Engineer: The target is a DUF3848 domain-containing protein from Agathobacter rectalis, possibly just one domain of it, and the binder is a nanobody.

Target sequence: MDENVIEIKKQVRKVIELLEQRIILEPNRPILKTLYDRYMKAEEIISSNEDISKIMISGGCRAYLDAFSDYMNPLLGEMDKAEKMLSNLKK

Starting nanobody: QVQLVESGGGLVQAGGSLRLSCAASGRTFNIKAMGWFRQAPGKEREIVGAILSSDDSTYYADSVRGRVTISRDYAQNTVYLQMNSLKPEDTAVYYCAAVVKVRGGSDDPLALYQYWGQGTQVTVSS

Structure prediction before any mutation:
């Protein structure tokens, strides 16, 4: 597995773990479940060695900020890292 | 494979306090979070609050924020709901629930919880 692919898989898993905690703590925020589903699908695509162009995590940081105002939240930072890694892989 | 038993419900006067307990047994090491829910007559079941197993971070619904506290006793696998400044509107059956696995694809907050207790009645008189 390519080193860049290994790194994005680790980053995606890290985001998933934070999303799980946030979903439990804020169960009435459906955007968190939407982001969770996107990242779970991303992990599946990467693990199955599928076409990475199918990964649909881009725009997640924007969607988060449309729903939340805590711009210093670690979840936002880790999602930003994942989106940048994906953008670099698609080049 | 998790069993939950609530206790501590009863009749209390408005302005009073009550502590509910939830004892967990079975495969408790799999529990990611414990939650408290309530259902008043003629209403849908609603979350009161939750506590994460990992770091005891808590969530409280706006309707009870500032009036309730969730805490844990690790030695006895027990979660407590301390309720203060009780109002007649708090009258409900209170349920303990547990999350073992987070799953996507559902918008129903209750679907997040896989295991439920039998409930304990809290009645707040004016």
């Amino acid at each position: 597995m390519d080193e860049n692919v290994i790194e994005i898989k680790k980053q995606v898993r890290k985001v998933i773990e934070l999303l799980e905690q946030r979903i439990i703590l804020e169960p009435n925020r459906p955007i968190l479940k939407t982001l969770y589903d996107r990242y779970m699908k991303a992990e599946e695509i990467i693990s199955s060695n599928e076409d990475i162009s199918k990964i649909m995590i881009s725009g997640g940081c924007r969607a988060y900020l449309d729903a939340f105002s805590d711009y210093m939240n670690p979840l936002l930072g880790e999602m930003d890292k994942a989106e940048k890694m994906l953008s670099n892989l698609k080049k | 494979q998790v069993q939950l038993v609530e206790s501590g419900g009863g009749l209390v006067q408005a302005g009073g306090s009550l502590r509910l307990s939830c004892a967990a047994s079975g495969r408790t090491f799999n529990i990611k979070a414990m939650g408290w829910f309530r259902q008043a007559p003629g209403k849908e079941r609603e979350i009161v609050g939750a506590i994460l197993s990992s770091d005891d971070s808590t969530y409280y619904a706006d309707s009870v924020r500032g009036r309730v506290t969730i805490s844990r006793d690790y030695a006895q696998n027990t979660v407590y709901l301390q309720m203060n400044s009780l109002k007649p509107e708090d009258t409900a059956v209170y349920y303990c629930a547990a999350v073992v696995k987070v799953r996507g694809g559902s918008d129903d907050p209750l679907a997040l919880y896989q295991y439920w207790g039998q409930g304990t009645q809290v009645t707040v008189s004016s």

Where do they meet?

Analyst: At two target helices and the loop between them, around Glu20, Ile23, Ile24, Leu25, Pro27 and Tyr36. Numbering is sequential along each chain, with no antibody scheme. Every structure and outcome here is a computational prediction, not an assay result.

Engineer: I need a binder at least as good as the starting one. Does Gly105→Lys, in CDR3, clear that bar?

Analyst: No, it is predicted to fall short. The glycine's backbone hydrogen-bonds to target Asp37, while the lysine variant has no reliable placement. A long positive side chain may sit badly near target Lys33.

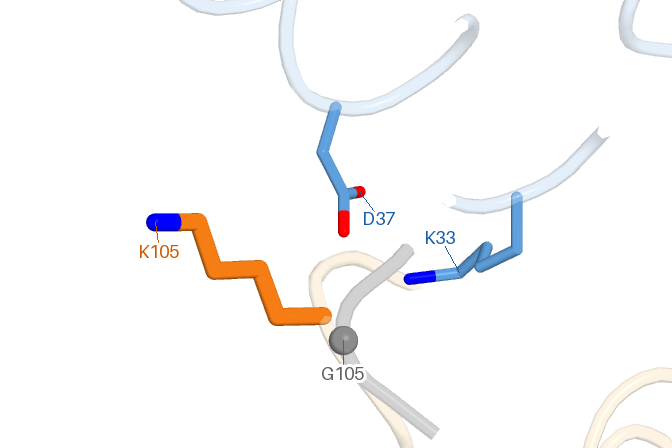
Gly105→Lys near target Lys33 and Asp37, with the old side chain gray, the new one orange and target residues blue. The close-ups each come from a single predicted structure, whose polar contacts are dashed; the discussion ignores those that don't recur across predictions.

Engineer: Does Gly104→Ala, next door, improve binding, or is it a liability?

Analyst: Neither; it's predicted to be neutral. Glycine only grazes target Tyr36 and Asp37, and alanine adds just a brush with Lys33.

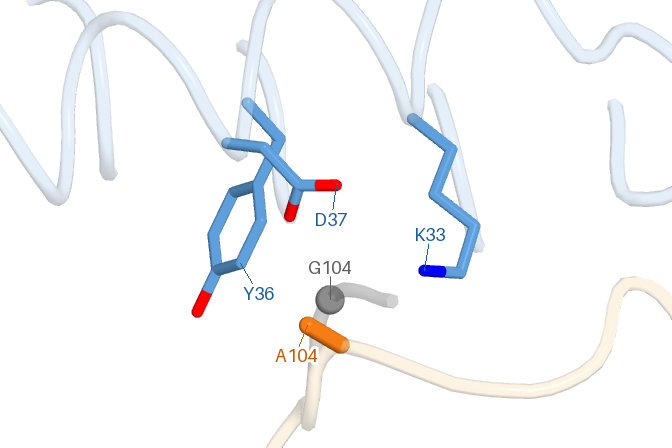
Gly104→Ala beside target Lys33, Tyr36 and Asp37.

Engineer: Does Leu52→Ala, in CDR2, hurt binding?

Analyst: Yes, it is predicted to hurt. Leucine rests against target Gln21, Ile24 and Leu25, whereas alanine hardly reaches Gln21. The shorter side chain probably leaves that greasy patch uncovered.

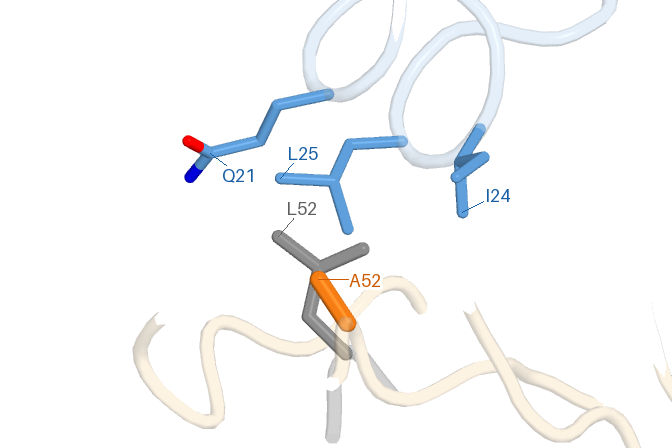
Leu52→Ala facing target Gln21, Ile24 and Leu25.

Engineer: Ser54→Met, also in CDR2: keep or toss?

Analyst: Either, as predicted binding is unaffected. Methionine turns a faint touch on target Gln21 into real packing, and binder Asp107 settles against target Pro30. Those gains bring no clear benefit, so the starting design remains the current lead.

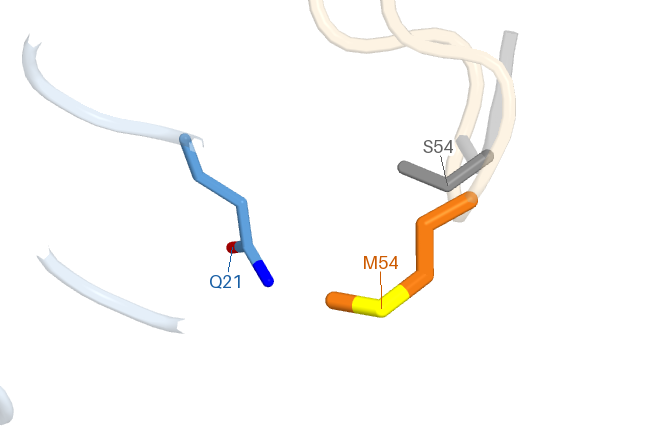
Ser54→Met next to target Gln21.

Engineer: Is the effect of Leu52→Asp on affinity positive, negative or null?

Analyst: Negative, as modelled. Leucine's packing gives way to an uncertain binding arrangement. Aspartate is short and charged, so this and the alanine result suggest that target Ile24 and Leu25 favor a sizeable nonpolar partner.

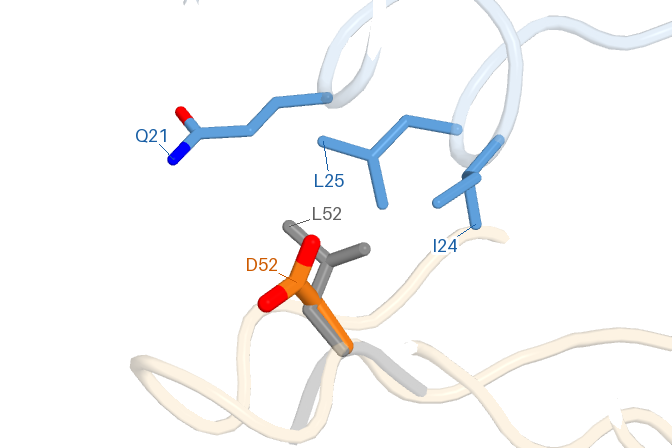
Leu52→Asp laid onto the earlier design's pose, with target Gln21, Ile24 and Leu25.

Engineer: Could Val102→Leu, in CDR3, weaken the interaction?

Analyst: Yes, the prediction is much weaker binding. Valine nestles among target Glu20, Ile23, Ile24 and Tyr36, and its backbone hydrogen-bonds to Tyr36. The leucine variant finds no convincing fit. Both are hydrophobic, so shape may matter, though the contacts don't show how.

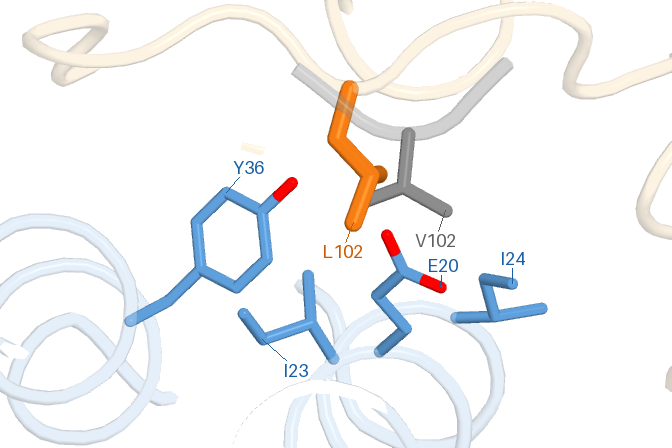
Val102→Leu among target Glu20, Ile23, Ile24 and Tyr36.

Engineer: Does Leu112→Ala, later in CDR3, at least match the current lead?

Analyst: No, its predicted binding falls short. Leucine leans on target Ile23, and with alanine the docking becomes uncertain. Trimming it may remove hydrophobic contact, support for the loop, or both.

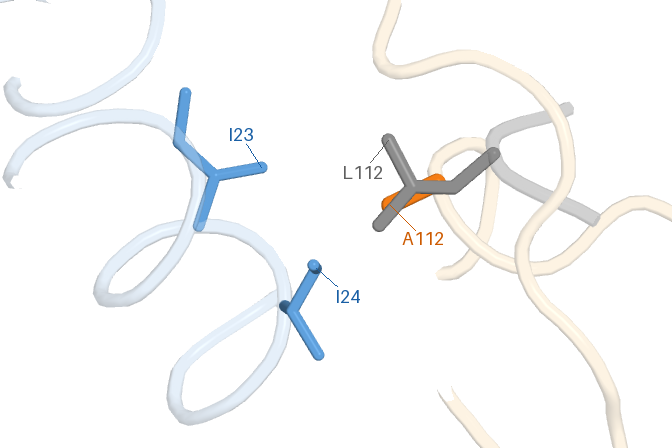
Leu112→Ala near target Ile23 and Ile24.

Engineer: Do Thr58→Ile in CDR2 and Asp108→Glu in CDR3 together improve binding, or are they a liability?

Analyst: They're a predicted liability. Thr58 only skims target Leu25, as Asp108 does target Lys33, yet the variant can't be placed with confidence. Such light contacts don't explain the loss, and neither swap can be singled out.

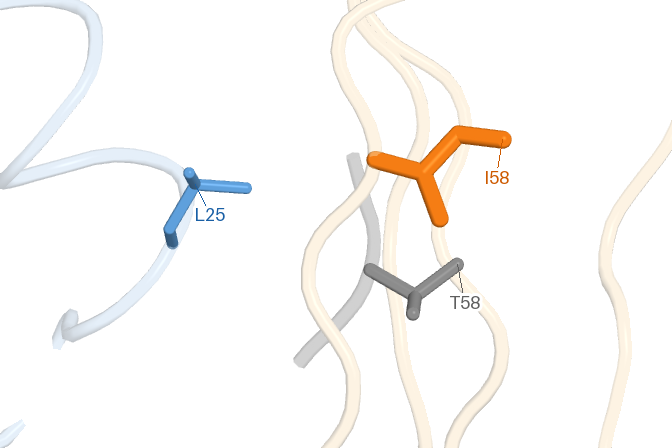
Thr58→Ile beside target Leu25.

Engineer: Does pairing Gly105→Ala with Asp107→Asn, both in CDR3, hurt binding?

Analyst: No, computed binding is essentially unchanged. Position 105 trades its backbone hydrogen bond to target Asp37 for packing against Lys33. Position 107 goes from grazing target Pro30 and Lys33 to resting on Pro30. The changes may offset each other, and the current lead stays.

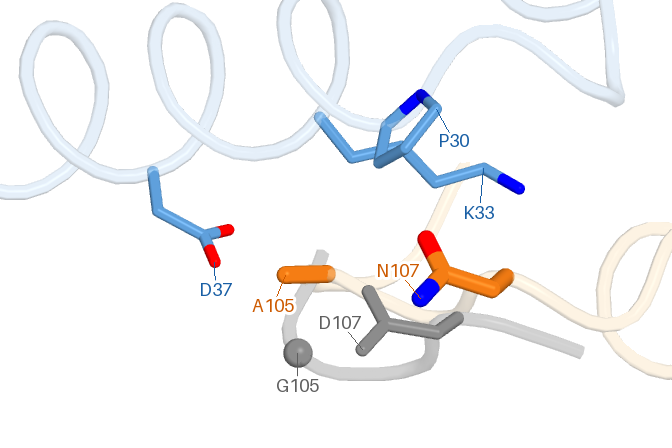
Gly105→Ala and Asp107→Asn with target Pro30, Lys33 and Asp37.

Engineer: Lys32→Arg in CDR1 plus Val102→Phe: keep or toss?

Analyst: Keep; predicted binding improves, making this the current lead. Lysine forms a salt bridge with target Glu20, while arginine's broad charged tip reaches both Glu17 and Glu20. Phenylalanine contacts the same residues as valine, without the backbone bond to Tyr36. Its flat ring may fit where leucine's branched tip does not, but the swaps come together, so neither gets sole credit.

Elsewhere, binder Ser57 loses its packing with target Leu25, and binder Tyr59 with target Pro27. A backbone hydrogen bond to target Lys33 shifts from binder Ser106 to Gly104.

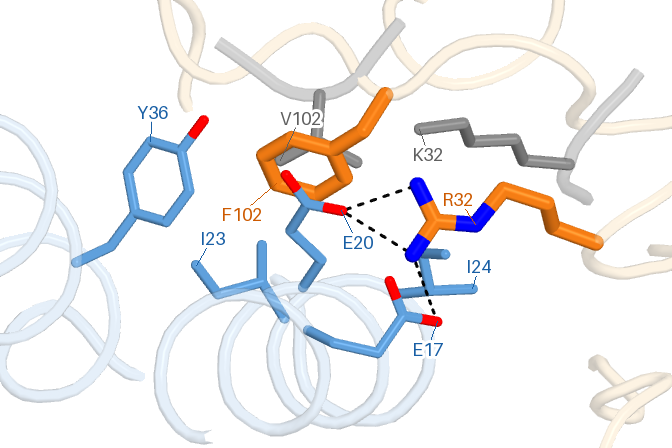
Lys32→Arg and Val102→Phe with target Glu17, Glu20, Ile23, Ile24 and Tyr36.

Engineer: On that new lead, is the effect of Phe102→Arg positive, negative or null?

Analyst: Strongly negative, by prediction. The ring's packing is replaced by no dependable arrangement at all. Although target Glu20 is close, a charge probably suits the surface of Ile23, Ile24 and Tyr36 poorly.

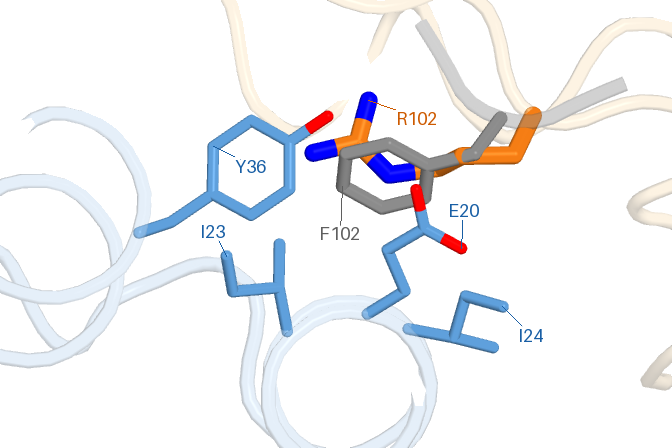
Phe102→Arg among target Glu20, Ile23, Ile24 and Tyr36.

Engineer: Could Gly104→Ala weaken the interaction in this background?

Analyst: Unlikely; it is expected to stay similar. Glycine's backbone bond to target Lys33 goes, and alanine lies against Tyr36 instead, apparently an even trade.

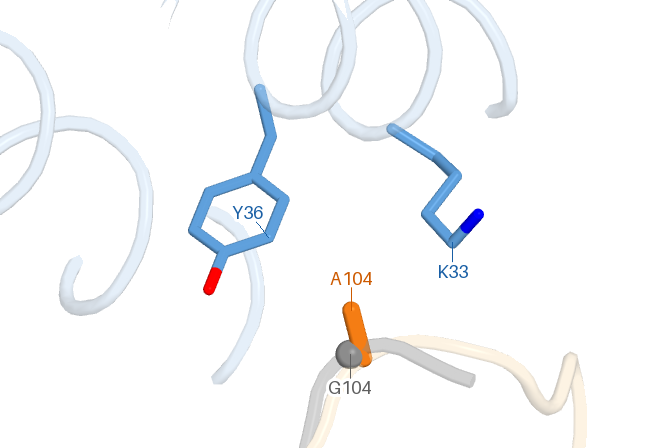
Gly104→Ala with target Lys33 and Tyr36.

Engineer: Does Asp107→Asn alone measure up to the current lead?

Analyst: Yes, it is predicted to match it without displacing it. Aspartate brushes target Pro27 and Lys33, while asparagine sits against Lys33. Binder Ser57 regains target Leu25, and binder Gly104 loses its bond to Lys33. The negative charge seems dispensable.

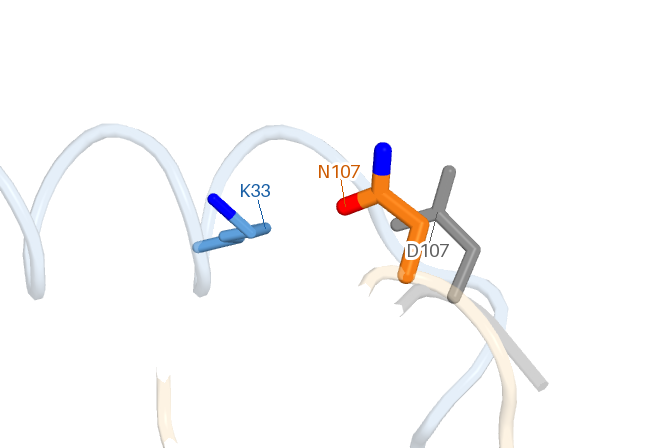
Asp107→Asn beside target Lys33.

Engineer: Does Ala33→Ile, in the binder's CDR1, improve binding, or is it a liability?

Analyst: It's a major liability in the prediction. Alanine just reaches target Ile24, and the isoleucine variant yields no trustworthy complex. There is probably too little room for a larger, branched side chain.

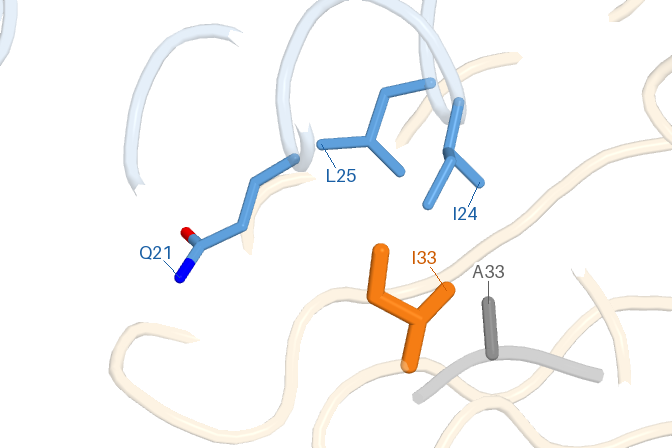
Ala33→Ile facing target Gln21, Ile24 and Leu25.

Engineer: Does Asp107→Leu hurt binding?

Analyst: No, modelled binding is about the same. Leucine replaces aspartate's light touches with packing against target Pro30 and Lys33, to no clear advantage. This position appears tolerant, and the current lead is unchanged.

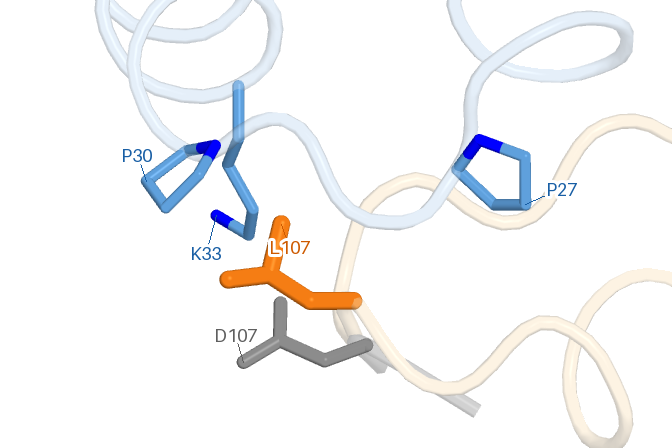
Asp107→Leu near target Pro27, Pro30 and Lys33.

Engineer: Tyr59→Ser, in CDR2: keep or toss?

Analyst: Keep; predicted binding improves, and this becomes the current lead. Tyrosine simply rests on target Leu25. Serine retains that contact and adds a hydrogen bond to Leu25's backbone, though binder Gly104 loses its bond to target Lys33. A short side chain plausibly puts the hydroxyl where the backbone can use it.

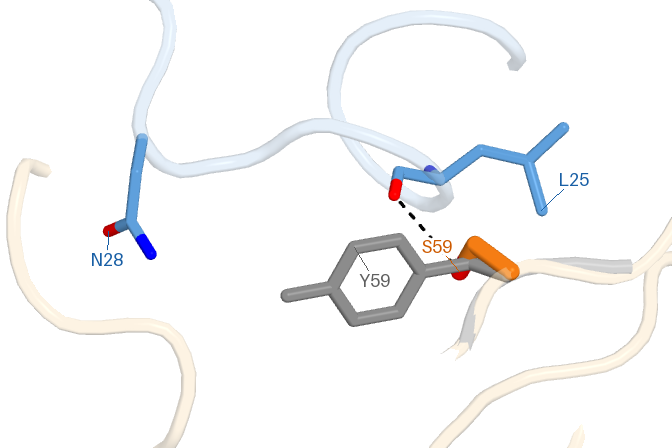
Tyr59→Ser with target Leu25 and Asn28.

Engineer: From there, is the effect of Ser59→Phe positive, negative or null?

Analyst: Negative, by a large predicted margin. Phenylalanine still contacts target Leu25 but cannot make serine's hydrogen bond. With both rings trailing serine, a small polar group seems to suit this spot better than aromatic bulk.

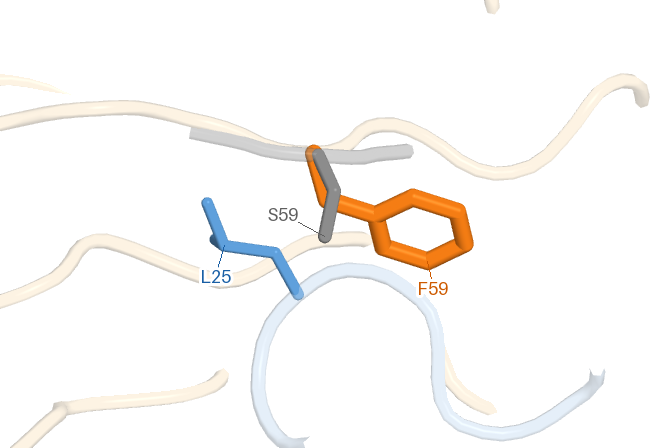
Ser59→Phe against target Leu25.

Engineer: Which design is best overall?

Analyst: The one carrying Lys32→Arg, Tyr59→Ser and Val102→Phe. Its predicted binding is far better than the starting nanobody's, with moderate confidence in the modelled interface.

Final nanobody: QVQLVESGGGLVQAGGSLRLSCAASGRTFNIRAMGWFRQAPGKEREIVGAILSSDDSTSYADSVRGRVTISRDYAQNTVYLQMNSLKPEDTAVYYCAAVVKFRGGSDDPLALYQYWGQGTQVTVSS

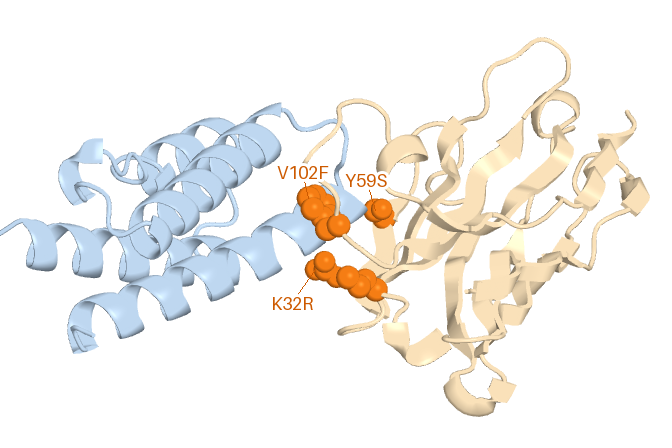
The whole final complex, with the target pale blue, the binder pale orange and side chains that differ from the start as orange spheres.

Engineer: So what does this target want from a binder?

Analyst: The predictions favor nonpolar cover over target Ile23, Ile24 and Leu25. Binder Leu52 and Phe102 supply it, with a small Ala33 and Val99 also against Ile24, and Pro109 against target Pro27. Around that core, they favor Arg32 reaching target Glu17 and Glu20, though its benefit is seen only together with Phe102, and Ser59 hydrogen-bonding to target Leu25's backbone.

Binder positions 54, 104 and 107 tolerate the swaps tried but gain nothing clear. The predictions argue against shortening Leu52 or Leu112, putting charge at 52 or 102, and adding bulk at 33. They also disfavor leucine at 102, lysine at 105, an aromatic ring at 59, and Ile58 combined with Glu108.